The binder covers a surface of the addiction module toxin RelE, from Alphaproteobacteria, formed by an N-terminal strand, a short loop and the two helices that follow. Aromatic and aliphatic side chains lie there among polar ones, and the starting design meets them with its first and third helices.

Target sequence: MRRVVWTAEAIANLDSIFTYVAGFNAPAAARLAQRLQTAANSLVEHPERGRAASRGLRELATIHPYLIRYRFSDEAVVILRIRHGAQRPD

Starting binder sequence: HITEKEAVAKLLAKMERVLDVPGIDAKKEIKSLKERLEKADAEGQNKVLSDLINLFADAFESA

Modelled complex:
Amino acid sequence: MRRVVWTAEAIANLDSIFTYVAGFNAPAAARLAQRLQTAANSLVEHPERGRAASRGLRELATIHPYLIRYRFSDEAVVILRIRHGAQRPD
Amino acid sequence: HITEKEAVAKLLAKMERVLDVPGIDAKKEIKSLKERLEKADAEGQNKVLSDLINLFADAFESA
């Protein structure tokens, strides 16, 4: 069974998202962080379900407006970044 | 510049501060997560991250 691995950058992205939302509504920030984690964990069973992105990367869009960019192997799903889809063209 | 362990530690400290409100008592669980993180390898770091997020979400559902 594959495991989910979060890079430092992905954790920092999650931290930034949590921080922003927690400034307004801590319970909402908690639920969002949990939804993002749950979506990422779901990739262990069907890692191909995200859409293809650049150069062997994939992107899961189930938690609108956030995009989870990842890659996977036989051993792990590696969560690389979490982005707000409307605000980060690059 | 920061490692995965450092990133988890930073988020843990932030969540600890947000949980420090009346009606929520997660001090034991937070202390345990800090101790686990200090000794964790890469797999353990991800387990601590998962347990931290779940602790945080569960704390607010109980309050």

All structures and outcomes described here are computed, and none has been confirmed by experiment. Each step makes one change to the baseline, the best design up to that point.

## Step 1: A7R

Mutant A7R shows diminished predicted binding and is set aside. In binder helix 1, A7 rests against target A8 and I11. Arginine keeps these contacts and also reaches target A12, but its long, charged side chain probably suits this nonpolar patch poorly.

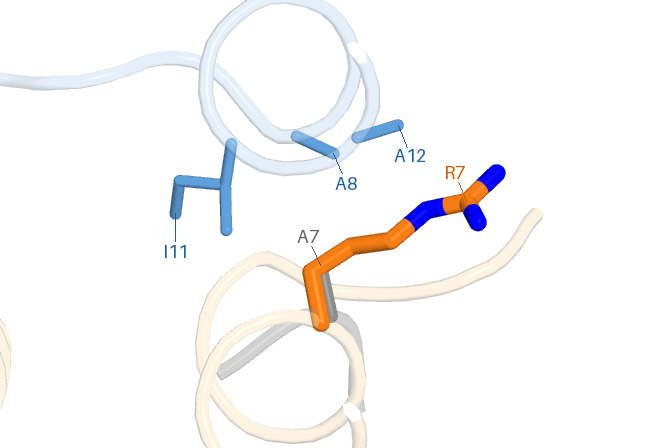
A7R beside target A8, I11 and A12, with the old side chain gray, the new one orange and target residues blue. Dashes in these pictures mark polar contacts in a single prediction; the text counts only contacts that most of the models share.

## Step 2: E4V

Due to E4V, the predicted interaction is reinforced, and this variant becomes the baseline. The glutamate, early in helix 1, lies against target T7 and A8 and hydrogen-bonds to the A8 backbone. Valine retains only the packing against A8, which suggests that a compact nonpolar group is worth more here than the hydrogen bond.

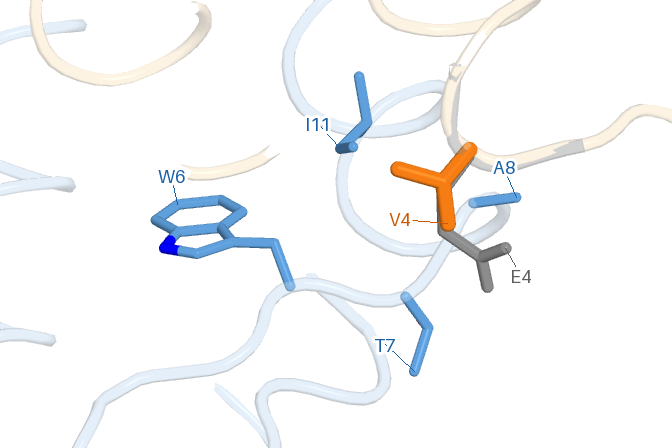
E4V with target W6, T7, A8 and I11.

## Step 3: N46Q

Relative to the baseline, N46Q is predicted to favor complex formation and is carried forward. Both amides, on helix 3, contact target V5 and hydrogen-bond to the backbone of target W6. Glutamine, one methylene longer, also packs against W6, plausibly fitting the strand better. The gain comes even though binder K14 loses its packing and salt bridge with target D15.

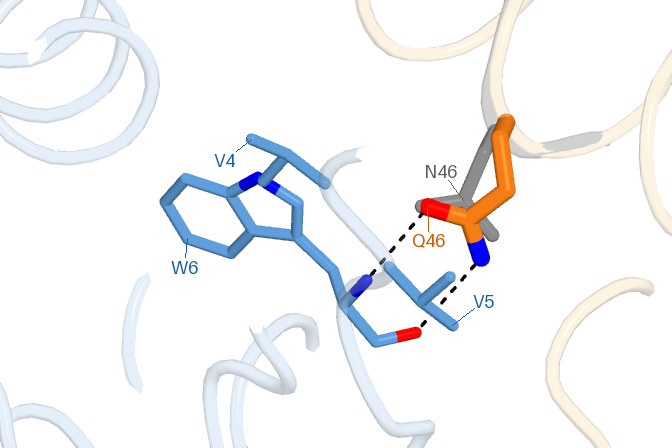
N46Q alongside target V4, V5 and W6.

## Step 4: L49V

In mutant L49V, predicted binding is diminished, so leucine stays. From helix 3, L49 spans target W6 and I11, whereas the shorter valine reaches only I11. Losing hydrophobic contact with the tryptophan is the likely cost.

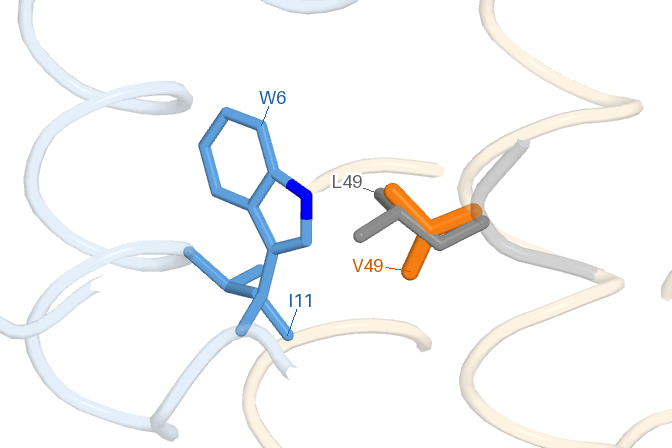
L49V facing target W6 and I11.

## Step 5: K14T

With K14T, the modelled interaction is essentially undisturbed, and the baseline stands. Both helix 1 residues lean on target F18, but threonine hydrogen-bonds to target D15 in place of T19. Binder K10 also gains a salt bridge with D15, and binder V18 meets target A22. These exchanges may roughly cancel.

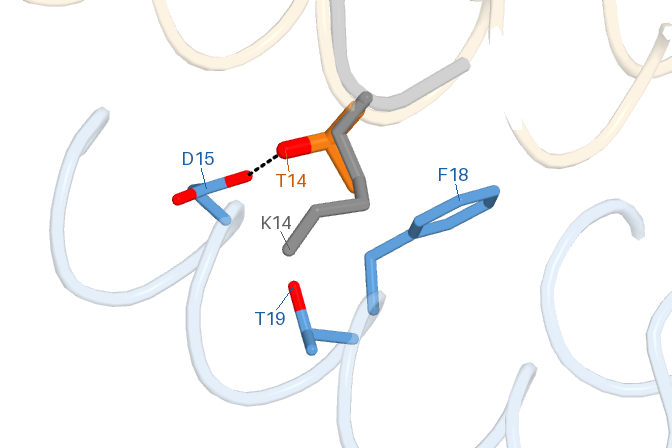
K14T near target D15, F18 and T19.

## Step 6: F56K

Relative to the baseline, F56K is predicted to strongly disfavor complex formation and is dropped. The helix 3 phenylalanine sits against target F18 and A30. Lysine still contacts F18 and forms a salt bridge with target D15, but the binder shifts: its V4 leaves target A8, and its K14 and M15 leave F18. A charge in this hydrophobic region appears to find a partner at the expense of helix 1 packing.

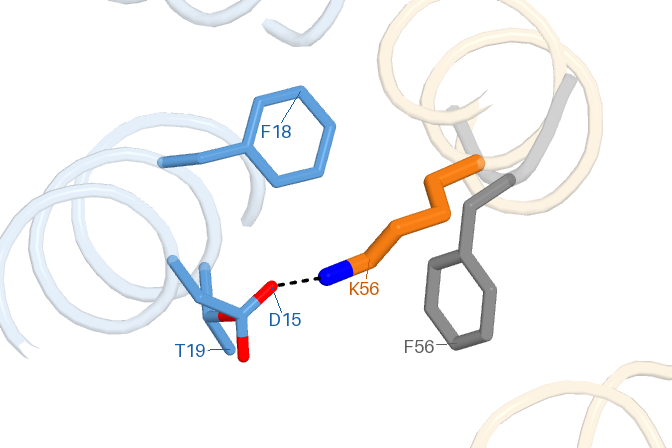
F56K with target D15, F18 and T19, the old binder superimposed on the new pose.

## Step 7: V4W

Mutant V4W has sharply diminished predicted binding, and valine is retained. Where valine touches target A8, tryptophan lies against target T7 and I11 and hydrogen-bonds to the W6 backbone. Helix 1 gains further contacts, but on helix 3, Q46 loses its packing with target W6, and F56 with target F18 and A30. The bulky ring may prevent the two helices from seating well together.

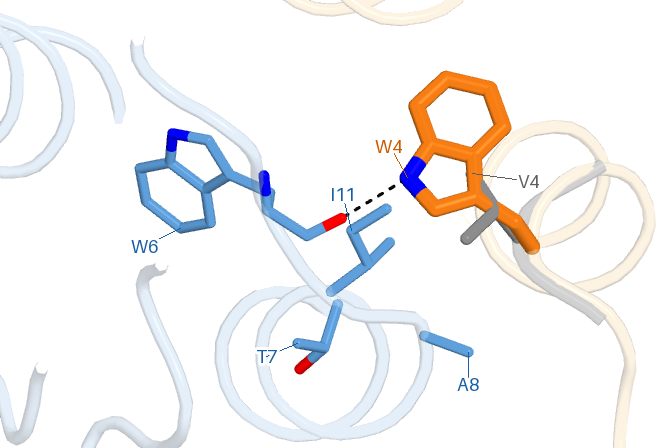
V4W among target W6, T7, A8 and I11.

## Step 8: K10M

After K10M, the computed interaction is about the same, and the change is not kept. Lysine and methionine alike only graze target D15 from helix 1, consistent with a peripheral position. A new contact between binder L11 and target L14 brings no evident benefit.

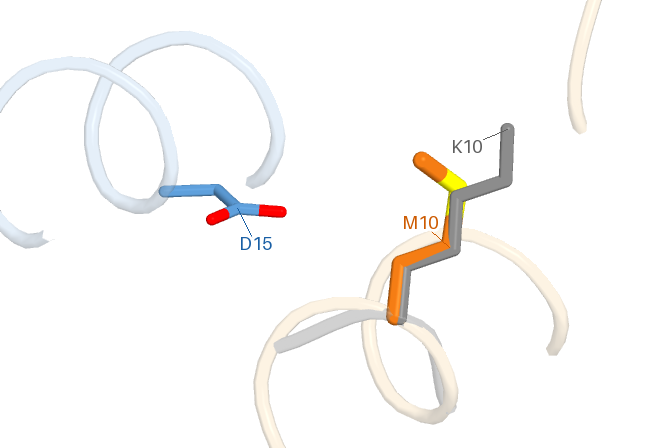
K10M and target D15.

## Step 9: F60L

Relative to the baseline, F60L seems to leave predicted complex formation unaffected, so F60 remains. Near the end of helix 3, either side chain covers target A26 and P27, suggesting that this contact needs no aromatic ring.

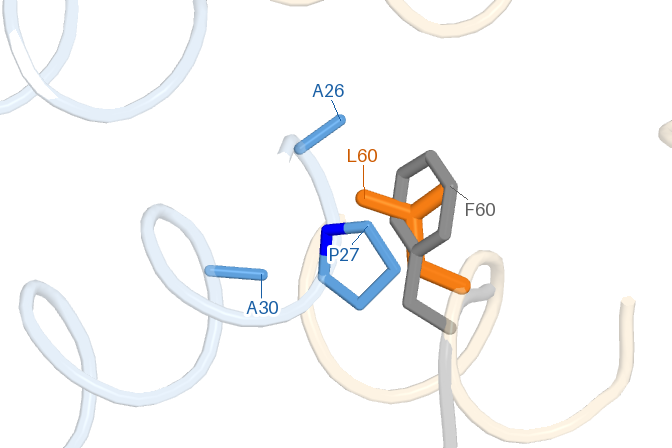
F60L beside target A26, P27 and A30.

## Step 10: F56V

Mutant F56V shows enhanced predicted binding and becomes the baseline. Valine gives up the ring's packing against target F18 and A30 and only brushes A30, so the contacts do not explain the gain. One possibility is that a small nonpolar residue relieves crowding without introducing the charge that lysine does.

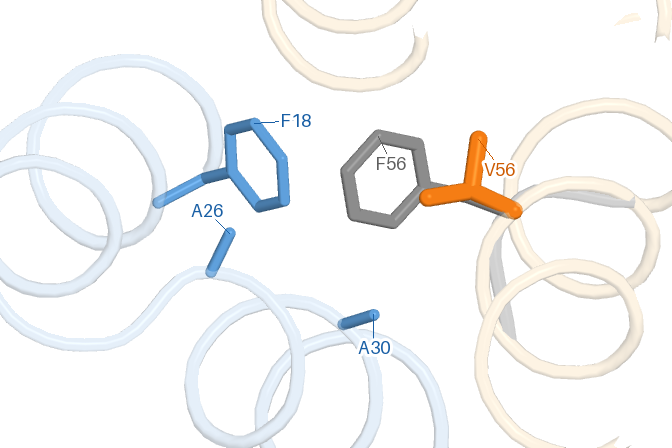
F56V with target F18, A26 and A30.

## Step 11: V8I

With V8I, the predicted interaction is undisturbed, and the baseline is unchanged. Binder V8, in helix 1, scarcely reaches target I11. Isoleucine closes the gap, but the added packing apparently contributes little.

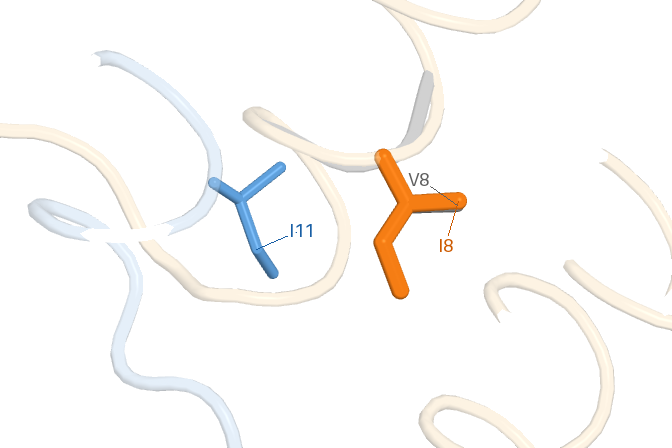
V8I opposite target I11.

## Step 12: A7I

Compared with the baseline, A7I is expected to leave complex formation unaffected and is not adopted. Like arginine, isoleucine adds target A12 to alanine's contacts with A8 and I11. The site thus accepts some bulk, pointing to charge or length as arginine's liability.

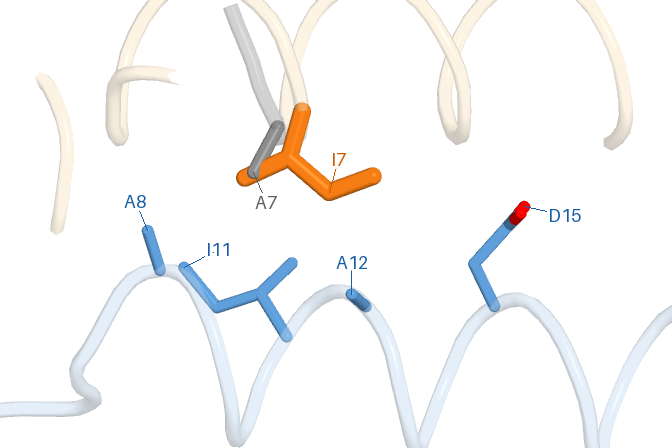
A7I near target A8, I11, A12 and D15.

## Step 13: S50A

In mutant S50A, predicted binding is preserved, and the baseline keeps serine. This helix 3 residue hydrogen-bonds to target Q37 through both side chain and backbone, while alanine makes only marginal contact. Binder N54 picks up a hydrogen bond to Q37, which may compensate.

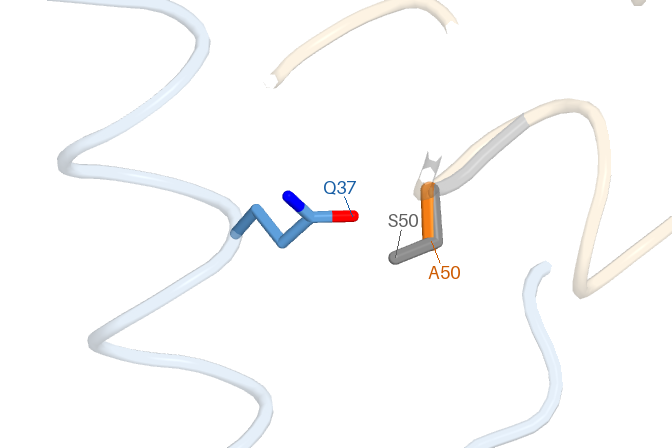
S50A next to target Q37.

## Step 14: V8S

Following V8S, the modelled interaction is again undisturbed, and valine stays. Both residues merely skim target I11. Together with V8I, this suggests that binder position 8 tolerates modest differences in size and polarity.

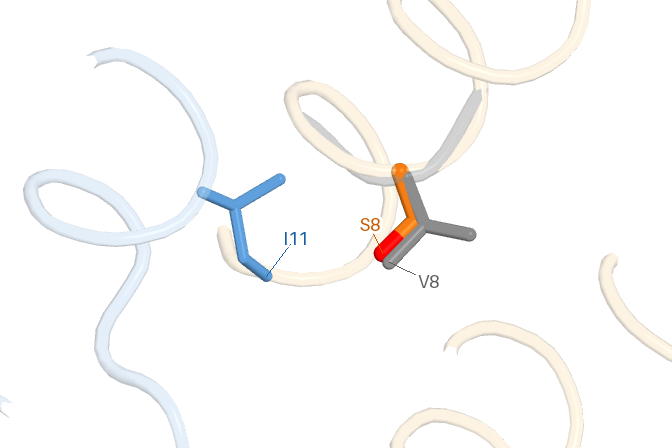
V8S and target I11.

## Step 15: F60M

Relative to the baseline, F60M is predicted to leave complex formation unaffected and is not carried forward. Methionine reproduces the contacts that phenylalanine now makes with target A26, P27 and A30. As with leucine, a sizeable nonpolar side chain seems sufficient.

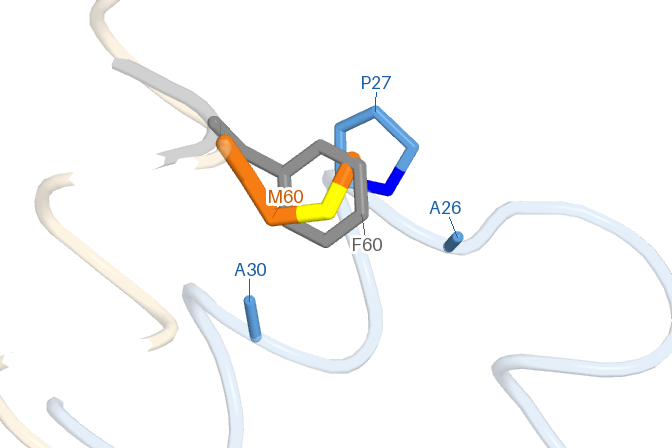
F60M alongside target A26, P27 and A30.

## Step 16: D58E

Mutant D58E preserves predicted binding, and the baseline stands. The helix 3 aspartate lies just within reach of target Q34, and glutamate makes no consistent target contact, so the position probably matters little to the interface.

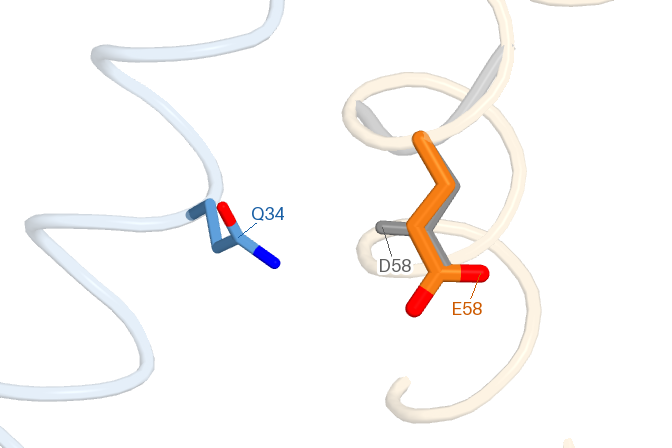
D58E with target Q34.

## The resulting design

The best design of the series carries E4V, N46Q and F56V, and its predicted binding is far better than that of the start.

Final binder sequence: HITVKEAVAKLLAKMERVLDVPGIDAKKEIKSLKERLEKADAEGQQKVLSDLINLVADAFESA

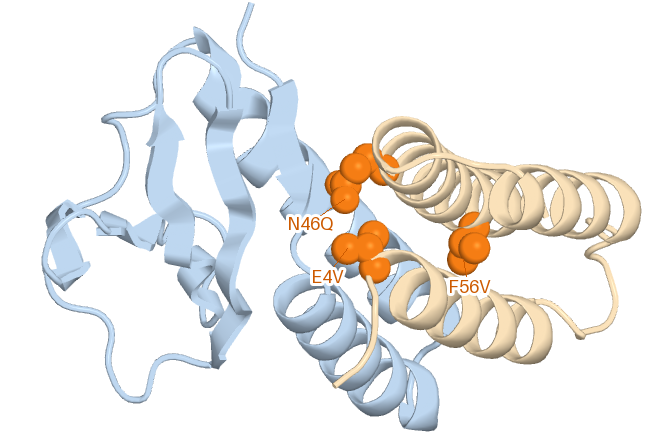
The final complex, with the target pale blue, the binder pale orange and side chains that differ from the start as orange spheres.

## What the target asks of a binder

The predictions favor a largely nonpolar binder face with carefully sized side chains. Near the target's strand and the start of its first helix, they favor a compact valine at binder position 4, an uncharged alanine or isoleucine at 7, a glutamine at 46 that both packs on target W6 and bonds to its backbone, and a leucine at 49 long enough to span target W6 and I11. Farther along, they favor a small hydrophobic residue at binder position 56, while 60 accepts phenylalanine, leucine or methionine.

Binder L11, M15, V18, I53, N54 and A57 also form the modelled interface, with M15 and V18 on target F18, I53 among target L14, A33, Q34 and Q37, and N54 hydrogen-bonded to Q34, but their preferences are untested. Binder positions 8, 10, 14, 50 and 58 tolerate the changes tried.

The predictions argue against tryptophan at binder position 4, a long cationic residue at 7 or 56, and shortening 49 to valine. They do not reward a new hydrogen bond or salt bridge when it comes with broad losses of packing elsewhere.